# Side-chain replacements in a nanobody against a DUF35 protein

The target was a DUF35 domain-containing protein from Burkholderiaceae.

Target sequence: MAALTVFECAACGHREFPRPLLCPACGGMQFVAADAGRGRVEEVTALHRRSADGDELAWLATVLTGAGPRVIARLDDAPGQGAVVALRIDADGAIRAEPV

Starting nanobody, numbered sequentially: DVQLVESGGGLVQPGGSLRLSCAASGFTFSTYAMGWFRQAPGKEREFIGAINWNGDEEYYAISERGRFTISRDNSKNTLYLQMNSLRPEDTAVYYCAADSGRLNDYGILAGADYWGQGTLVTVSS

Predicted complex (target, then binder):
Amino acid sequence: MAALTVFECAACGHREFPRPLLCPACGGMQFVAADAGRGRVEEVTALHRRSADGDELAWLATVLTGAGPRVIARLDDAPGQGAVVALRIDADGAIRAEPV
Amino acid sequence: DVQLVESGGGLVQPGGSLRLSCAASGFTFSTYAMGWFRQAPGKEREFIGAINWNGDEEYYAISERGRFTISRDNSKNTLYLQMNSLRPEDTAVYYCAADSGRLNDYGILAGADYWGQGTLVTVSS
Repeated sequence: MAALTVFECAACGHREFPRPLLCPACGGMQFVAADAGRGRVEEVTALHRRSADGDELAWLATVLTGAGPRVIARLDDAPGQGAVVALRIDADGAIRAEPV
Repeated sequence: DVQLVESGGGLVQPGGSLRLSCAASGFTFSTYAMGWFRQAPGKEREFIGAINWNGDEEYYAISERGRFTISRDNSKNTLYLQMNSLRPEDTAVYYCAADSGRLNDYGILAGADYWGQGTLVTVSS
């Protein structure tokens, strides 16, 4: 698990997630990593997750990152709306949010 | 050219079953997360469920209550939706969608890269 980064246009500094083909602000094609920072939970959705480990409730949230872009992250429990979270990403690209 | 072509829609009686297929071409199917959505007349498109690239994990909207099962066959580049216990409220155009696997299995909720044309399912006596 690593701290989440977002994509910052090397030409104009616009930040986006996930990586776009072209910067929507200036049309640039080169991006550097920027720390996402802490996030704030906006919307929460519950889904049924089915896997080899069985069936469980999965909590997914729209999280406004401190860096600006929004991401969808998984939480262990239903968060309060507006909760402040730490954001991490694993090698498979799954984004996790944990209350701070 | 990327194509997603849904099939298997039609008229079915309440309580019946249907299996929808989505044939994919023009991209590396086995690296994409796939999902099913539907749009009933006069309503916004709604998420049904999604499946990760190798089929090990499936996600479903809570409202489905276990009536629908998503599966995929990567050797045939095909996504499936098995629908059981159909109700008139399930009448809709059903769409498959593909999202690049570059980020996560549920990223398809934020937006899909590719969409099919849809197949109509009508549940009526």

All structures and binding changes described here were computed rather than measured.

## The CDR3 loop

The predicted effect of N104→M on affinity was strongly beneficial. In the binder's CDR3, N104 had touched target G93 and hydrogen-bonded to its backbone, whereas methionine made no steady contact. The gain may have come from the loop resettling: binder R102 formed a salt bridge with target D92, and binder L103 met target D92 and A94, although binder Y106 left target L60 and R74. This variant became the baseline.

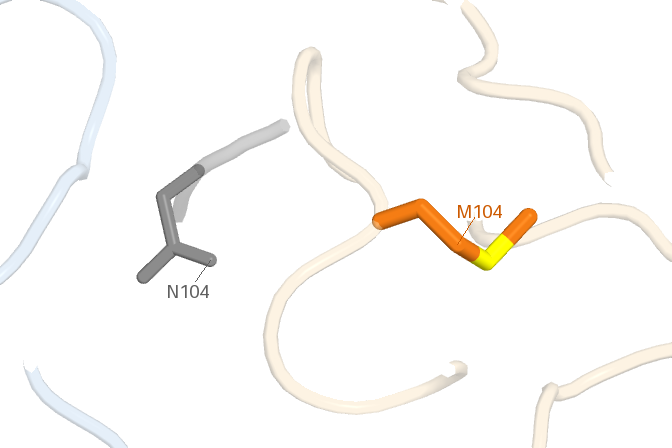
N104→M, with the old binder laid onto the new pose, the old side chain gray and the new orange; target residues, blue in close-ups, are too distant to appear. In every panel, a dashed line is a polar contact in that particular model; the text follows the consensus of the predictions, so the two can differ.

L109→D rendered the binder far less potent in the prediction. Binder L109 had rested against target T45, L60 and I72, while the aspartate could not be placed with confidence. A charge was probably unsuited to this largely nonpolar patch.

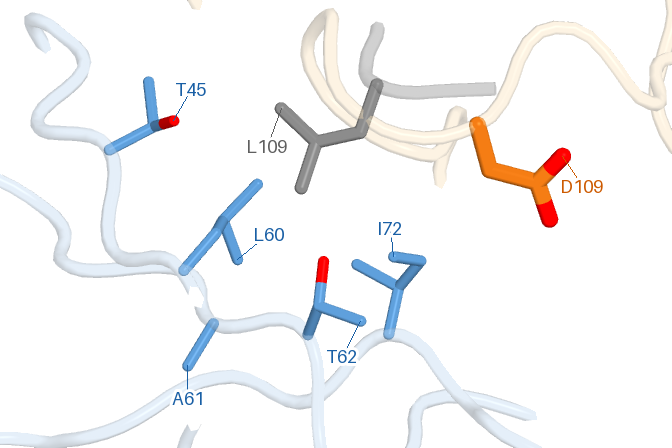
L109→D with target T45, L60, A61, T62 and I72.

Next came L103→F, which tended to leave modelled binding alone. Phenylalanine kept the leucine's contacts with target D92 and A94 and also reached R74, while binder L109 lost target T45. The larger nonpolar group appeared to be tolerated, but the baseline kept leucine.

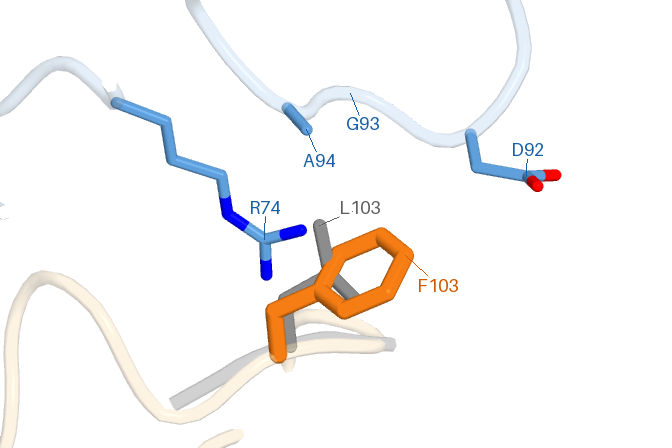
L103→F with target R74, D92, G93 and A94.

## Positions across the three CDRs

Versus the baseline, the N52→Q variant was predicted to bind much more weakly. Neither amide at this CDR2 position touched the target steadily, so the cost was presumably indirect. Binder R102 and L103 lost target D92, and binder Y106 lost its hydrogen bond to target I72. New contacts from binder Y59 and I62 to target A58 and L57, respectively, apparently did not compensate.

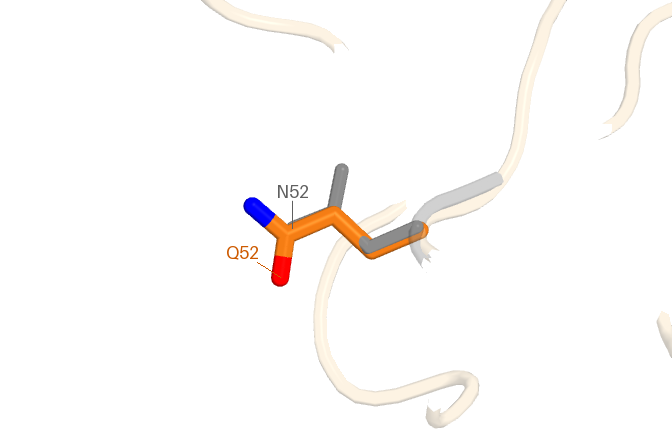
N52→Q, with the old binder overlaid on the new pose and no target residue in range.

D105→R was classed as strongly affinity-reducing in the model. In CDR3, D105 had lain against target L60 and formed a salt bridge with target R74. Arginine instead hydrogen-bonded to the backbone of target G93, plausibly because R74 repelled it. Binder R102 also lost its salt bridge with target D92.

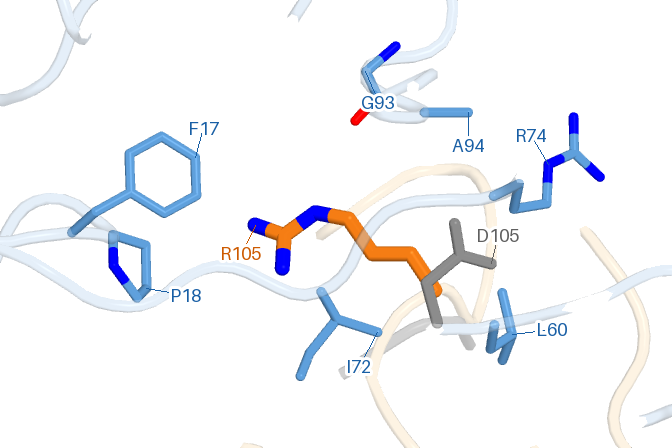
D105→R with target residues including L60, R74 and G93.

Introducing Y106→F into CDR3 sharply decreased predicted affinity. The tyrosine had contacted target F17 and I72 and hydrogen-bonded to the I72 backbone. Phenylalanine held no steady contact, and the salt bridges from binder E58 and D105 to target R50 and R74 disappeared. The hydroxyl may have held the ring in position.

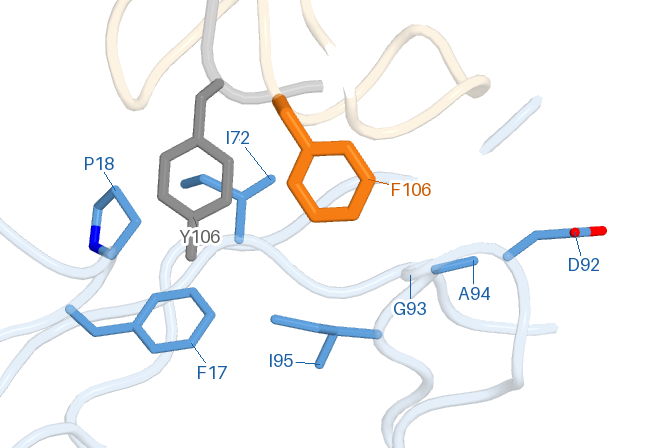
Y106→F with target residues including F17, P18 and I72.

For T31→S, essentially no effect on affinity was predicted. This CDR1 position had no steady target contact with either residue, which may explain why losing a methyl group mattered little. Binder W53 gained contact with target D92, and binder I108 with target L47, but the replacement was not kept.

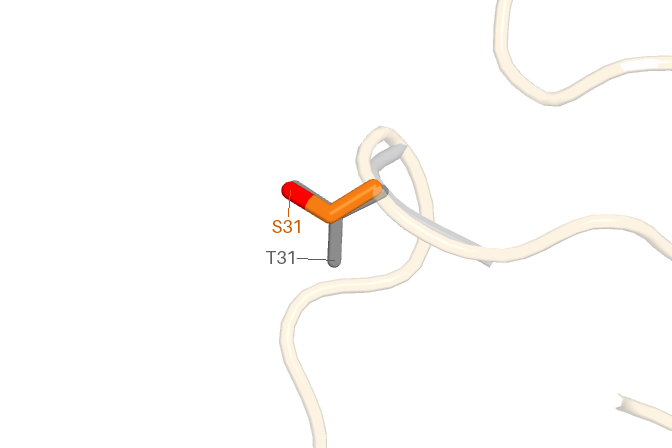
T31→S, with no target residue near enough to draw.

E57→W made the binder less potent in the model. In CDR2, E57 had formed a salt bridge with target R74, whereas tryptophan lay against target R49 and S51. Binder E58 also stopped packing against target R50, and binder L103 against target D92. The aromatic contacts seemed a poor exchange for a charge pair on this arginine-rich surface.

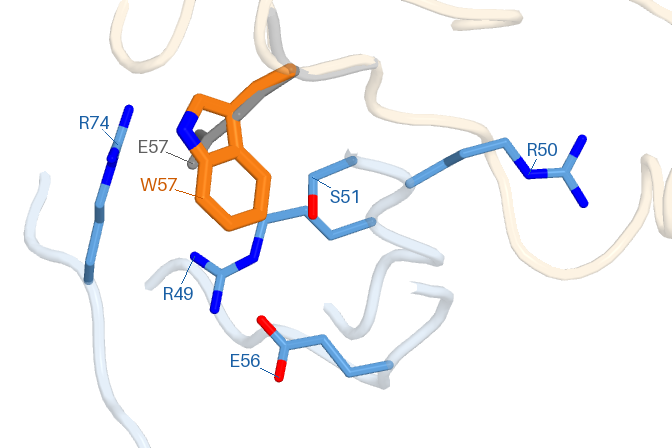
E57→W with target R49, R50, S51, E56 and R74.

## CDR3 against target D92 and I72

R102→H tended to worsen computed binding greatly. Binder R102 had formed a salt bridge with target D92, but histidine found no steady partner, and binder L103 lost D92 as well. Being shorter and mostly uncharged, histidine probably could not sustain the pairing.

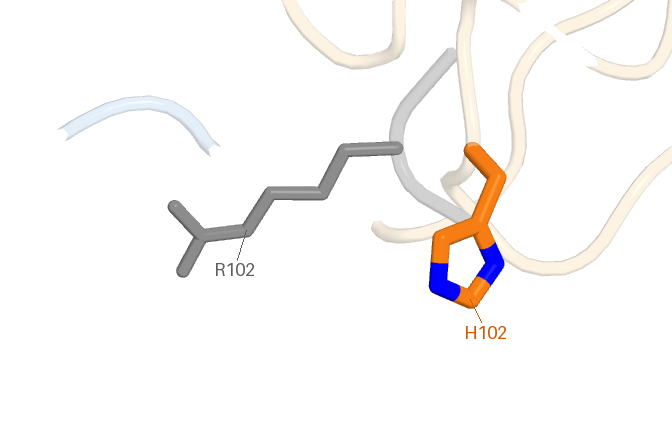
R102→H, with the old binder overlaid on the new pose and no target residue in range.

Against the baseline, the Y106→L variant was expected to be much the weaker binder. Leucine touched target L60 in place of F17 and I72, and its side chain could not hydrogen-bond. Among other losses, binder I108 left target L60. Together with the phenylalanine result, this suggested that nonpolar bulk alone was insufficient here.

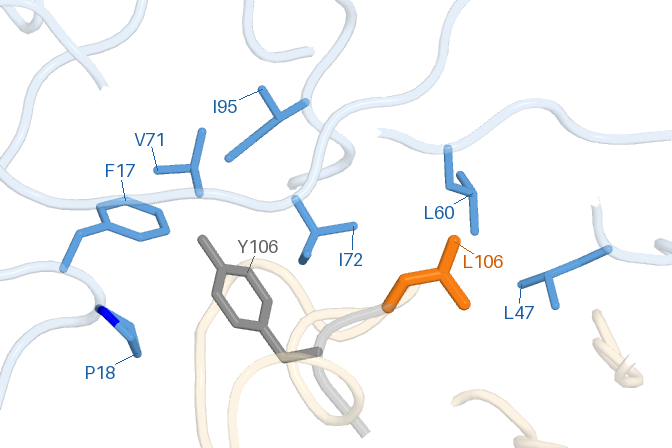
Y106→L with target residues including F17, L60 and I72.

The model classed R102→I as strongly affinity-reducing. Isoleucine touched target G93 but could not form the salt bridge with D92. Binder L103 lost target A94, binder Y106 its backbone bond to target I72, and binder L109 target T45. As with histidine, removing the long cationic side chain appeared to unsettle the loop.

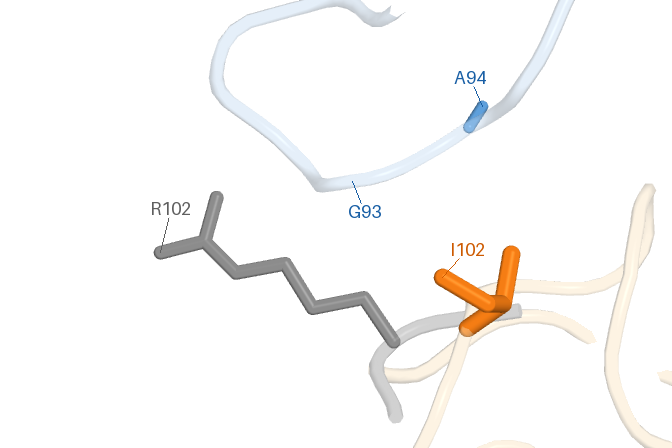
R102→I with target G93 and A94, the old binder overlaid on the new pose.

Introducing L109→V greatly decreased computed affinity. Leucine had reached target T45, L60 and I72, but valine had no reliable modelled position, so its contacts offered no explanation. Since valine is also nonpolar, the patch probably required leucine's length or shape as well.

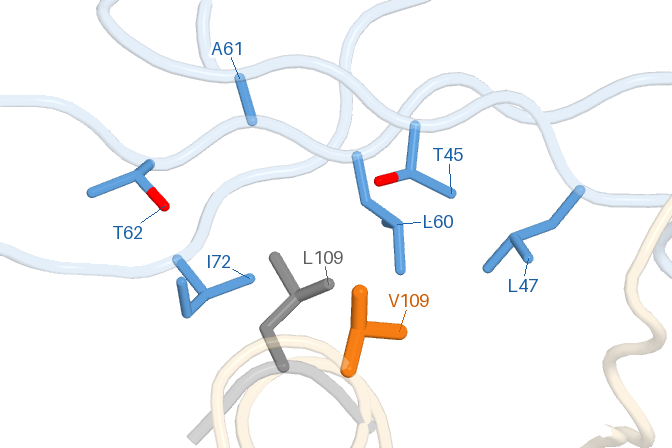
L109→V with target residues including T45, L60 and I72.

## CDR2 and CDR3 around target R74

The predicted effect of Y59→F on affinity was beneficial. In CDR2, Y59 had rested against target L47 and R49 and hydrogen-bonded to R74. Phenylalanine gave up that bond, kept both contacts and added packing against target A58 and R74. Binder E57 also met target R49, and binder I108 target L47. The ring may have seated more closely without its hydroxyl. This variant, which retained M104, became the baseline.

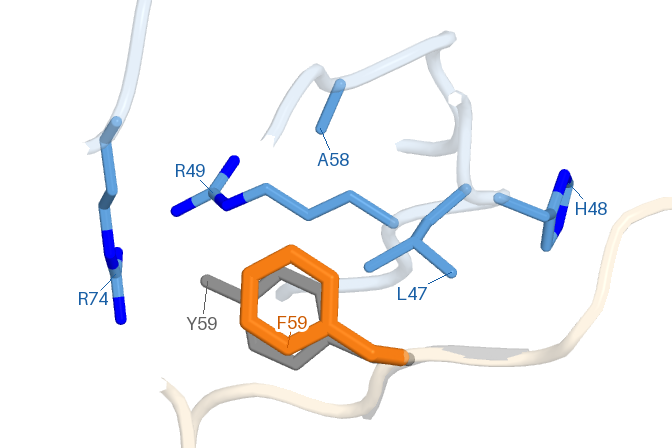
Y59→F with target L47, H48, R49, A58 and R74.

L103→Y rendered the binder far less potent in the prediction. Tyrosine kept the leucine's contact with target D92 but lost A94. Binder D105 and I108 both left target L60, and I108 also left target L47. Because phenylalanine had been tolerated, albeit on the earlier baseline, the added hydroxyl was a likelier cause than the ring.

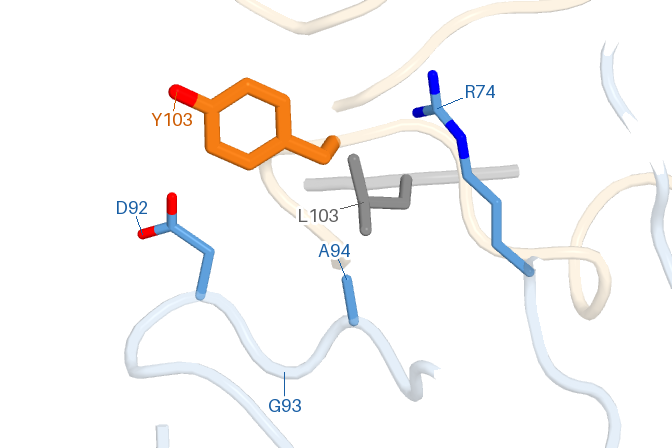
L103→Y with target R74, D92, G93 and A94.

Next came D105→F, which tended to worsen modelled binding greatly. Phenylalanine still touched target L60 and R74 but could not form the salt bridge, and binder R102 lost its hold on target D92. Like the arginine variant, this pointed to negative charge as the useful property at position 105.

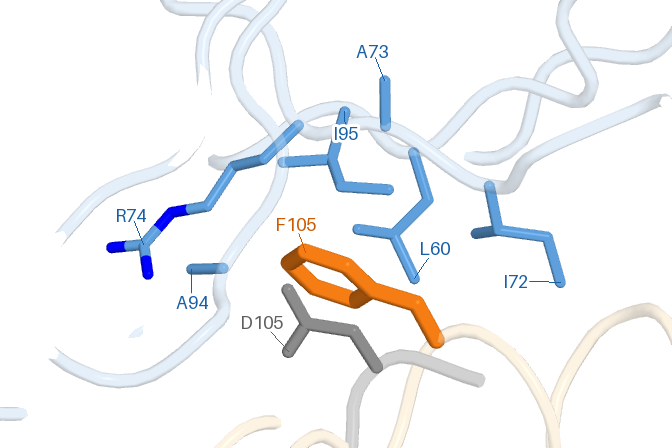
D105→F with target residues including L60, I72 and R74.

Versus the baseline, the L103→T variant was predicted to bind far more weakly. Threonine only grazed target G93, where leucine had contacted D92 and A94. Binder R102 lost its salt bridge, and binder I108 left target L47 and L60. A small polar residue probably could not brace this part of CDR3.

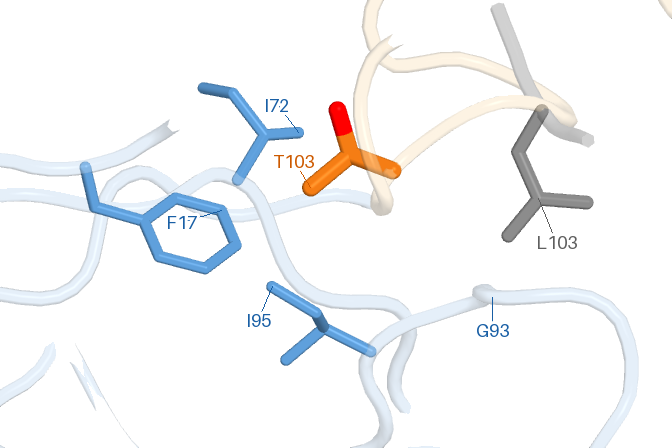
L103→T with target F17, I72, G93 and I95, the old binder overlaid on the new pose.

## The whole interface

The best design was N104→M/Y59→F. It was predicted to bind far better than the starting nanobody, and its interface was modelled with confidence.

Final sequence: DVQLVESGGGLVQPGGSLRLSCAASGFTFSTYAMGWFRQAPGKEREFIGAINWNGDEEFYAISERGRFTISRDNSKNTLYLQMNSLRPEDTAVYYCAADSGRLMDYGILAGADYWGQGTLVTVSS

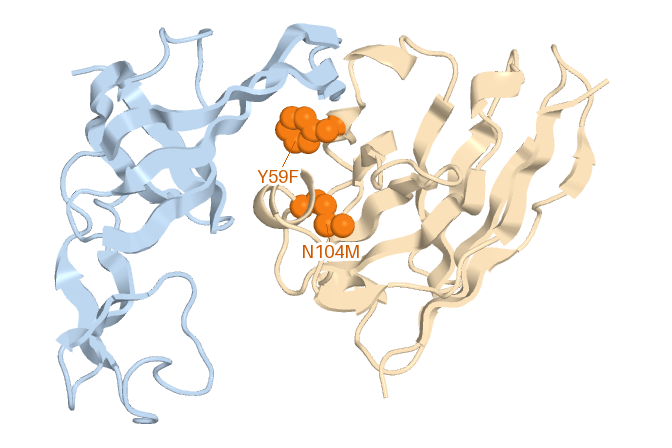
The final complex, with the target pale blue, the binder pale orange and the N104→M/Y59→F side chains as orange spheres.

The predictions favored a binder that matched the target's charges: acidic E57 against target R49 and R74, acidic D105 against target R74, and the long, basic R102 against target D92. Binder E58 and Y60, never varied, made backbone hydrogen bonds with target R50 and H48, while binder F47, I62 and I108 gathered around target L47.

For packing, the predictions favored phenylalanine at binder position 59, leucine at 109 against target T45, L60, A61 and I72, and leucine or phenylalanine at 103. Tyrosine was preferred at 106 beside target I72, although its hydrogen bond was absent from the final model. Methionine at 104 and asparagine at 52 were favored despite lacking steady contacts. The changes to avoid, by these predictions, were removing or reversing the paired charges, putting a hydroxyl-bearing residue at 103, making 106 purely nonpolar, and placing a shorter or charged side chain at 109.